# Mutating a nanobody against a glyoxalase-like protein

The target was the glyoxalase-like domain-containing protein from Gordonia amarae.

Target sequence, possibly one domain of the protein: MLELTDPEQKIQADDVRRTAEFWSAALGLSVSEAGDGAAALFDERHTVRMTVYPEQVGRQTLSKDTPIELRAYDTQDVVAAVERLTALGAGPLVGDSYPAHPGHASLTDPAGNVVSIRSALPAKPQ

Starting nanobody, numbered sequentially along the chain: QVQLQESGGGLVQPGGSLRLSCAASGSTSSIVAMGWYRQVPGKERELVATINRYGDLAFADSARGRFTISRGNAKNTVYLQMNNLKPEDTAVYYCWSYALGRRGGETWGQGTQVTVSS

The two are predicted to dock like this:
Amino acid sequence: MLELTDPEQKIQADDVRRTAEFWSAALGLSVSEAGDGAAALFDERHTVRMTVYPEQVGRQTLSKDTPIELRAYDTQDVVAAVERLTALGAGPLVGDSYPAHPGHASLTDPAGNVVSIRSALPAKPQ
Amino acid sequence: QVQLQESGGGLVQPGGSLRLSCAASGSTSSIVAMGWYRQVPGKERELVATINRYGDLAFADSARGRFTISRGNAKNTVYLQMNNLKPEDTAVYYCWSYALGRRGGETWGQGTQVTVSS
Repeated sequence: MLELTDPEQKIQADDVRRTAEFWSAALGLSVSEAGDGAAALFDERHTVRMTVYPEQVGRQTLSKDTPIELRAYDTQDVVAAVERLTALGAGPLVGDSYPAHPGHASLTDPAGNVVSIRSALPAKPQ
Repeated sequence: QVQLQESGGGLVQPGGSLRLSCAASGSTSSIVAMGWYRQVPGKERELVATINRYGDLAFADSARGRFTISRGNAKNTVYLQMNNLKPEDTAVYYCWSYALGRRGGETWGQGTQVTVSS
């Protein structure tokens, strides 16, 4: 359905629990504490797919402007994903609004990290 | 598993109001968001209004200012108050919920028809 393109995504949040809950719901991942206030999100094979760190831990500089890249199957799945993620707590980018076409959308997670969703199928010619 | 039961649909004149109710039962402790989508025949379902466990609201642009969403006392019931209804609001309205966990995900009600016609 909706998948991370990176094998393991690292992000920061001021509210780690809220942000981890969002991504758990968005990607169907389980959540566990990972030490120092971080949360690890893992799949059914127990592979860690995402780690959510508290902001300013060790003064790490994870950019909120570097998109978290997601893949959807097709253009309709991108539209459905935008609606579902918004219902789960995603916000708009400044000046953007739902829906995005063709086959690409940008949102923010509850911590303000940029999320980019692209269809796996090629965009149709205009 | 989560089960959803909608009620409150019907026929109403333009400018009228309806209140939809949705009650969740079953494994409800892991529900993180609830709300309403609608579907006009031949079109995809679209979000109308949702509320998550943190109180964040989402509304379709067409619903903003006319519809409100609220939770019941037990947090397993949501209500959609629809005011100043227009013919373009005619659709089947589906209750929607999202739950965490391995057996979580989306759950849909069977839908309730709302018809706005003079």

All structures and binding effects here were computed and would need confirming by experiment.

## Step 1: T50->N and Y98->M

The variant with T50->N in CDR2 and Y98->M in CDR3 was dropped, with far worse predicted binding than the starting nanobody. T50 had rested against target A87. Y98 had lain against target A25, R84 and L88, hydrogen bonding to R84 and the backbone of A25.

Methionine lacks tyrosine's ring and hydroxyl, while asparagine is more polar than threonine. Either change could have hurt, but the variant had no reliable binding pose in which to tell them apart.

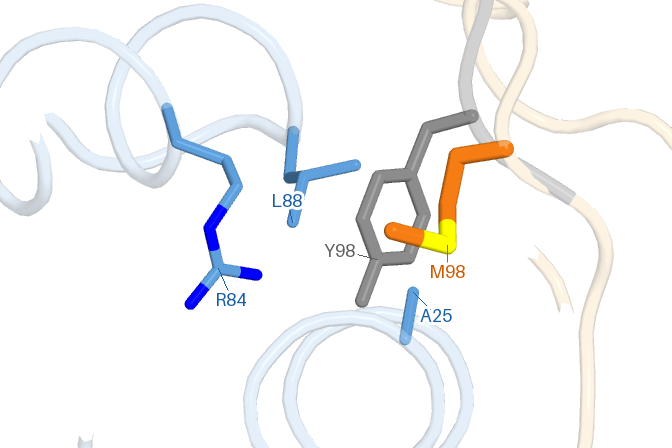
Y98->M beside target A25, R84 and L88, with the old side chain in gray, the new one in orange and target residues in blue. Dashes in these pictures mark polar contacts in a single prediction; a bond that most other predictions lack is treated as absent in the text.

## Step 2: Y98->W and R102->M

Applied to the starting nanobody, the CDR3 mutations Y98->W and R102->M were predicted to favor binding, and this variant became the current lead. Tryptophan gave up the hydrogen bond to target R84 but kept the one to the A25 backbone, and still covered A25, R84 and L88. R102 had made no lasting contact, whereas M102 settled against target loop residues D43 and E44.

A broader ring and an extra packing contact could each have helped, so neither mutation can take the credit alone.

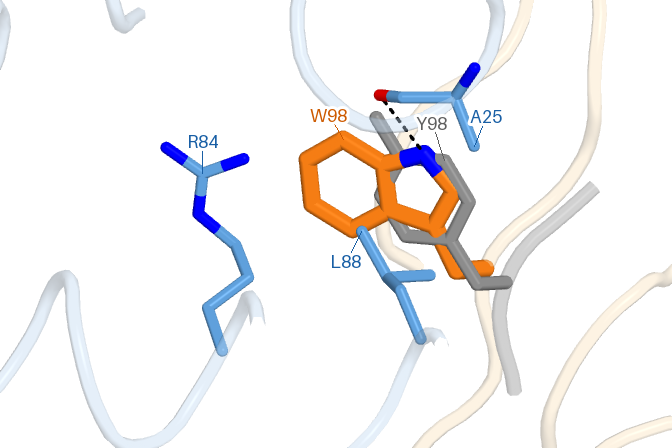
Y98->W with target A25, R84 and L88.

## Step 3: N52->T

All told, the N52->T variant was predicted to bind the target much more strongly, and it took over as the lead. In CDR2, N52 had hydrogen bonded to the backbone of target L88. Threonine packed against that leucine instead. Nearby, binder Y54 added packing against target E21, and binder D56 against target G89.

The compact, methyl-bearing threonine probably suited the nonpolar leucine and let the loop sit closer. Giving up a hydrogen bond can pay when the surrounding fit improves.

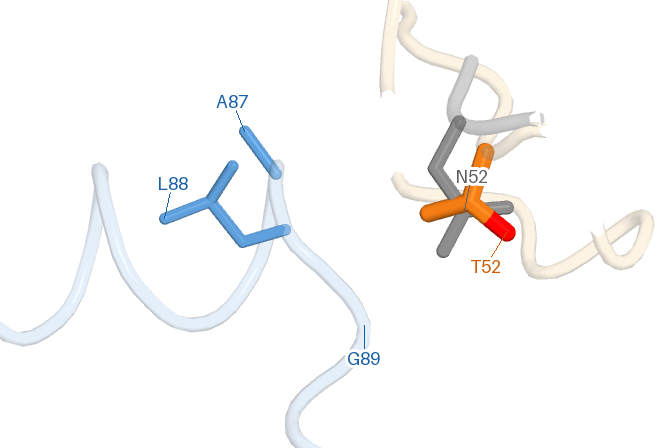
N52->T with target A87, L88 and G89.

## Step 4: W98->M

The binder with W98->M roughly matched the current lead in predicted binding, so W98 stayed. Methionine still touched target A25 and L88 but lost the contact with R84, and binder L100 lost its contact with target S24.

A flexible hydrophobic chain apparently did much of the ring's job. This also cast suspicion on T50->N in step 1, although the surrounding sequence had since changed.

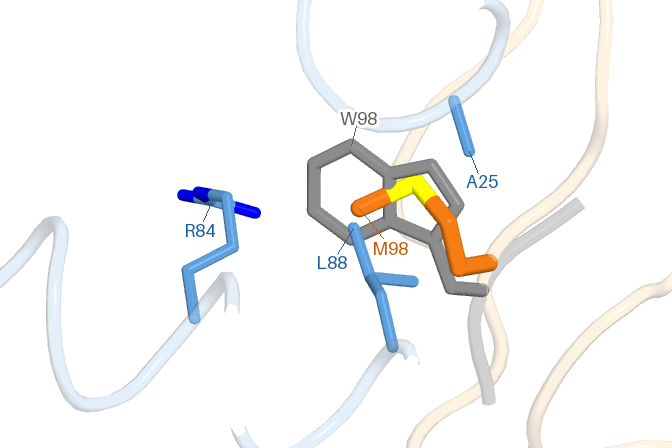
W98->M with target A25, R84 and L88.

## Step 5: R53->T and Y54->P

It would seem that R53->T with Y54->P left predicted affinity far lower, and the pair was discarded. These CDR2 residues had gripped a target helix: R53 formed a salt bridge with E21, while Y54 hydrogen bonded to E21 and lay against both it and R18.

No dependable pose emerged. Threonine has no positive charge to offer a glutamate, and proline both removes the aromatic ring and constrains the backbone, so there were several plausible causes.

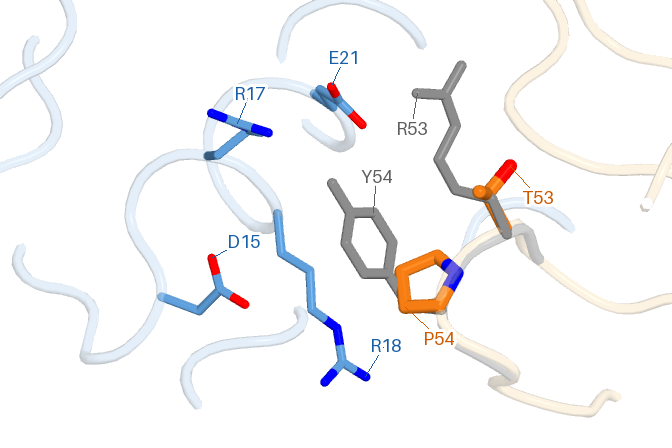
R53->T and Y54->P overlaid on the lead's pose, near target R17, R18 and E21.

## Step 6: L100->I

The L100->I variant brought no real gain or loss in predicted binding, and the lead kept L100. Both side chains lay against target E21, S24 and A25 from CDR3. Leucine and isoleucine are equal in size and similarly hydrophobic, and this helical surface seemed indifferent to where the chain branched.

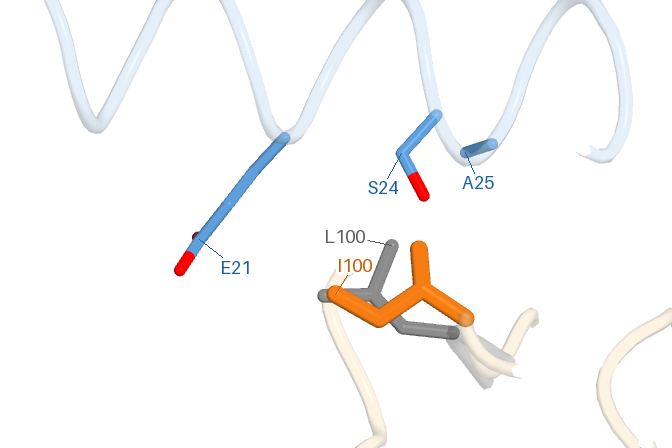
L100->I with target E21, S24 and A25.

## Step 7: T52->N and D56->E

Applied to the current lead, T52->N and D56->E strongly disfavored binding in the prediction and were not kept. The restored asparagine only grazed target A87, L88 and G89. Glutamate preserved the salt bridge from position 56 to target R18 but lost the contact with G89, and binder A58 came away from target T86.

Undoing step 3 probably explained part of the decline, and the longer acid may also have pushed CDR2 outward. Keeping the charge pair was not enough.

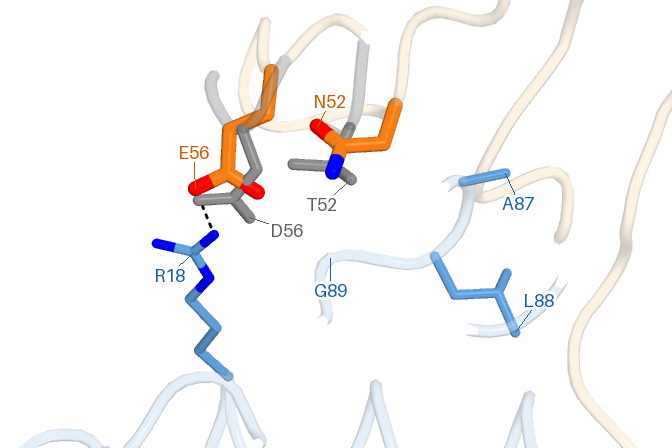
T52->N and D56->E with target R18, A87, L88 and G89.

## Step 8: T50->Y

All told, the T50->Y variant was expected to bind far more weakly, and it was set aside. The small threonine had fitted against target A87, but with tyrosine the nanobody could not be placed with confidence. This mutation alone was sufficient, most likely because a large ring had no room so close to the helix.

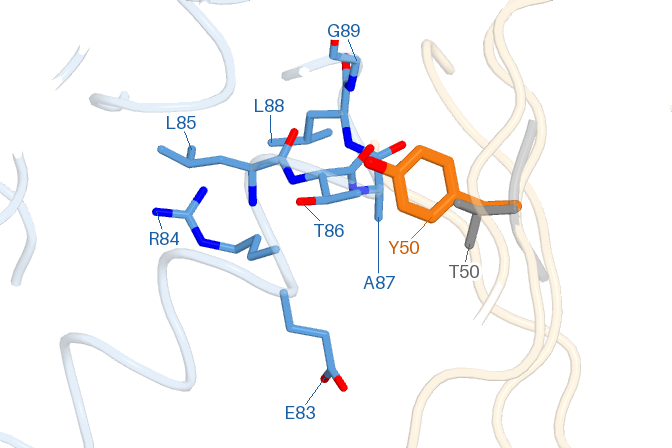
T50->Y overlaid on the lead's pose, beside the target stretch from E83 to G89.

## Step 9: R53->L and Y54->K

The binder with R53->L and Y54->K badly underperformed the current lead in the prediction and was rejected. Its pose was uncertain. Leucine could not replace the salt bridge to target E21, and lysine lacked the flat ring that had covered target R18 and E21. Moving the positive charge one position along evidently did not compensate.

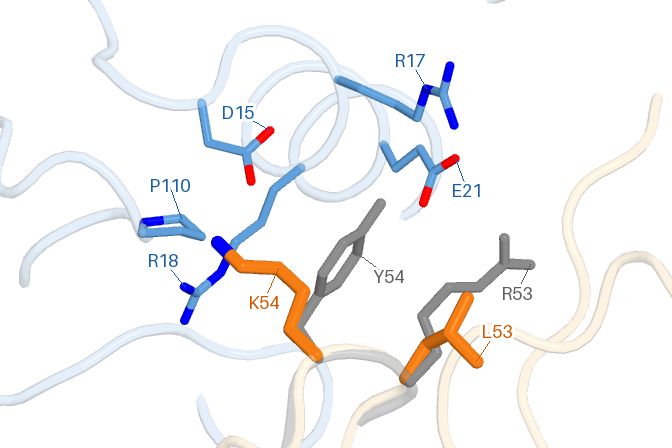
R53->L and Y54->K overlaid on the lead's pose, near target D15, R17, R18 and E21.

## Step 10: A33->V and Y54->R

It would seem that A33->V with Y54->R left computed affinity much lower, so the lead was unchanged. A33, in CDR1, had only brushed target A87 and L88, and the variant gave no trustworthy pose. Valine might have crowded that spot, or arginine might have been a poor substitute for tyrosine next to target R18.

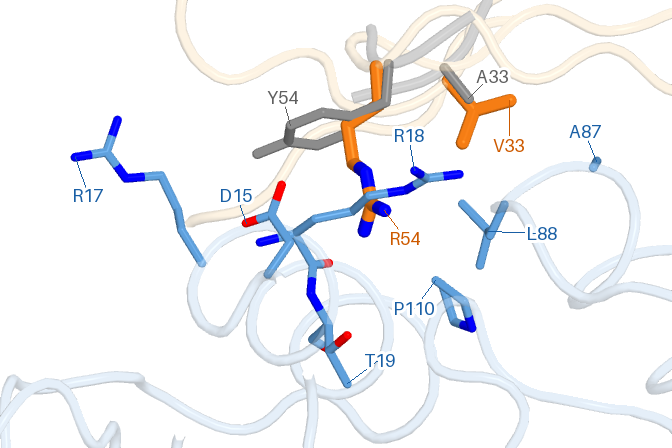
A33->V and Y54->R overlaid on the lead's pose, near target R17, R18, A87 and L88.

## Step 11: A33->G

The A33->G variant was dropped, as it was predicted to bind the target worse, though less severely than the previous variant. Without alanine's methyl group, the light touch on target A87 and L88 disappeared. That methyl may have filled a small gap, or glycine may have loosened CDR1.

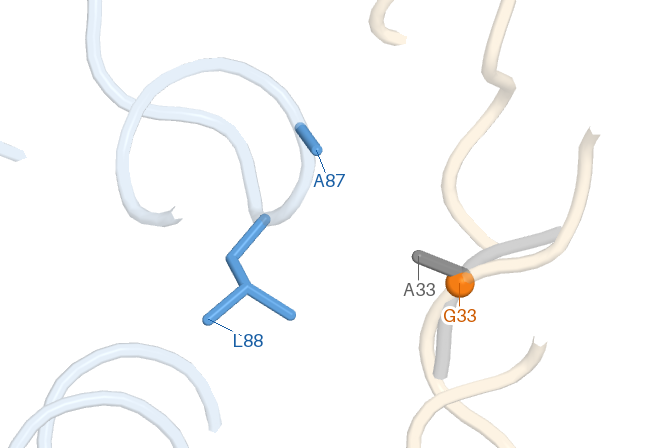
A33->G with target A87 and L88.

## Step 12: Y54->R

Applied alone to the current lead, Y54->R was predicted to disfavor binding heavily, and Y54 was retained. Once more there was no reliable pose, so this mutation could account for step 10 without A33->V.

Arginine can in principle pair with target E21, but here it would also sit near the positively charged target R17 and R18. Repulsion may have added to the loss of tyrosine's ring and hydroxyl.

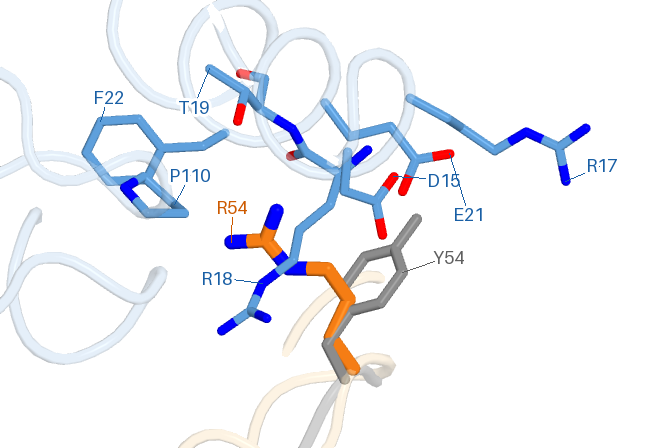
Y54->R overlaid on the lead's pose, near target D15, R17, R18 and E21.

## Step 13: T50->V and Y54->H

All told, the variant with T50->V and Y54->H was modelled as binding far more weakly, and it went no further. Both mutations looked mild, yet no convincing pose remained. Valine keeps the shape that threonine presented to target A87 but lacks its hydroxyl. Histidine keeps a ring but may be too short to cover target R18 and reach E21. Their separate effects stayed unknown.

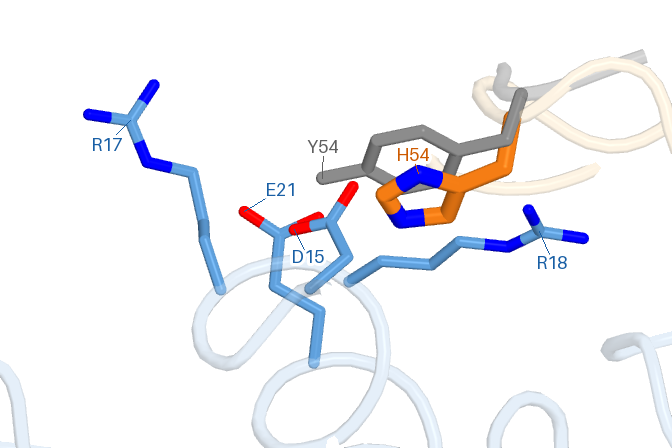
Y54->H overlaid on the lead's pose, near target D15, R17, R18 and E21.

## Step 14: T50->K and Y54->L

The binder with T50->K and Y54->L fell far short of the current lead in predicted binding and was abandoned. It too lacked a dependable pose. Lysine would bring a long, charged chain into the apparently tight space by target A87, while leucine could not supply tyrosine's hydrogen bond to target E21.

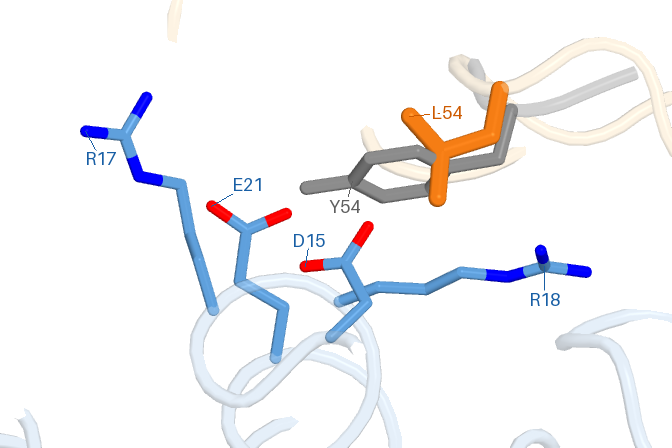
Y54->L overlaid on the lead's pose, near target D15, R17, R18 and E21.

## Step 15: Y54->M and W96->N

It would seem that Y54->M with W96->N left predicted affinity far lower, and neither was carried forward. Y54 had rested on target R18 and E21, and W96, in CDR3, on target A87. The variant could not be positioned reliably, perhaps because it removed aromatic surface from both helical patches at once.

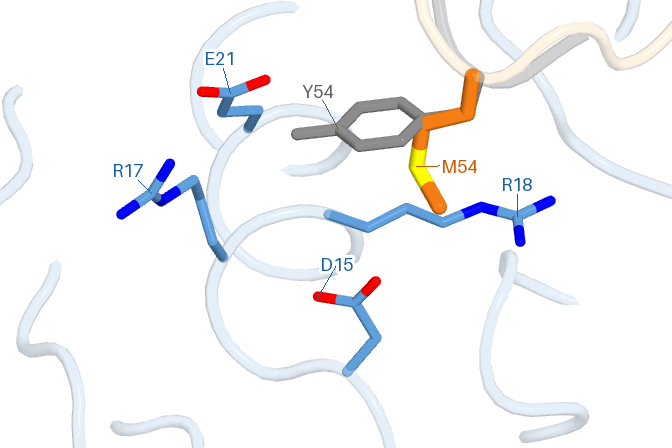
Y54->M overlaid on the lead's pose, near target D15, R17, R18 and E21.

## Step 16: L100->M

The L100->M variant was a keeper, predicted to bind the target better, and it became the lead. Methionine touched the same target residues as leucine had: E21, S24 and A25. The gains lay next door, where the backbone of binder G101 formed hydrogen bonds with target S24, including its backbone, and binder M102 reached target L29.

Since isoleucine had made no difference, methionine's unbranched, flexible chain may have been what let CDR3 settle closer.

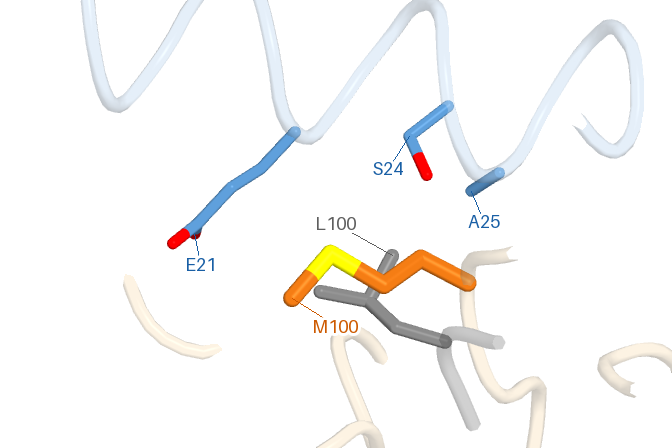
L100->M with target E21, S24 and A25.

## The final design

The best design combined N52->T, Y98->W, L100->M and R102->M. It had a confidently modelled interface and far better predicted binding than the starting nanobody.

Final sequence: QVQLQESGGGLVQPGGSLRLSCAASGSTSSIVAMGWYRQVPGKERELVATITRYGDLAFADSARGRFTISRGNAKNTVYLQMNNLKPEDTAVYYCWSWAMGMRGGETWGQGTQVTVSS

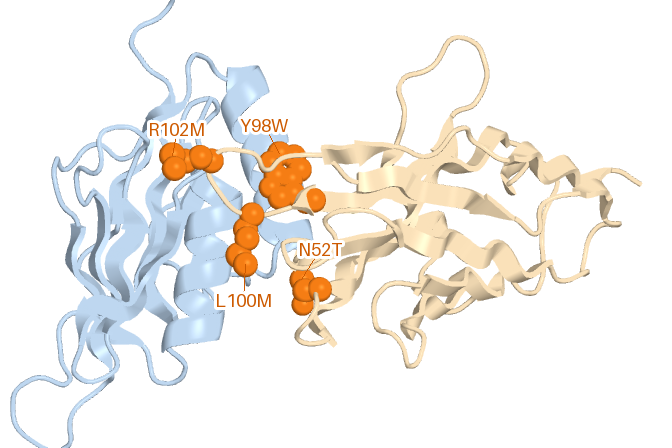
The final complex, with the target in pale blue, the binder in pale orange and the mutated side chains as orange spheres.

## What this target wants from a binder

At the target helix bearing R18 and E21, the predictions favored a complementary CDR2: positive R53 for E21, acidic D56 for R18, and Y54 supplying a ring and a hydrogen bond. Every variant that replaced Y54 fared far worse, though only arginine was tested alone, and R53 and D56 were changed only in pairs.

Around target T86, A87 and L88, they favored small binder residues, namely A33, T50, T52 and A58, alongside the aromatic W96. Framework residue L47 also touched target E83.

In CDR3, they favored hydrophobic side chains: tryptophan or methionine at 98 against target A25 and L88, and methionine at 100 along target E21, S24 and A25. The backbone of G101 bonded to target S24, and M102, introduced together with W98, lay against target L29, D43 and E44.

The predictions argued against bulk at binder position 50, asparagine at 52, glycine at 33 and giving up the tyrosine at 54.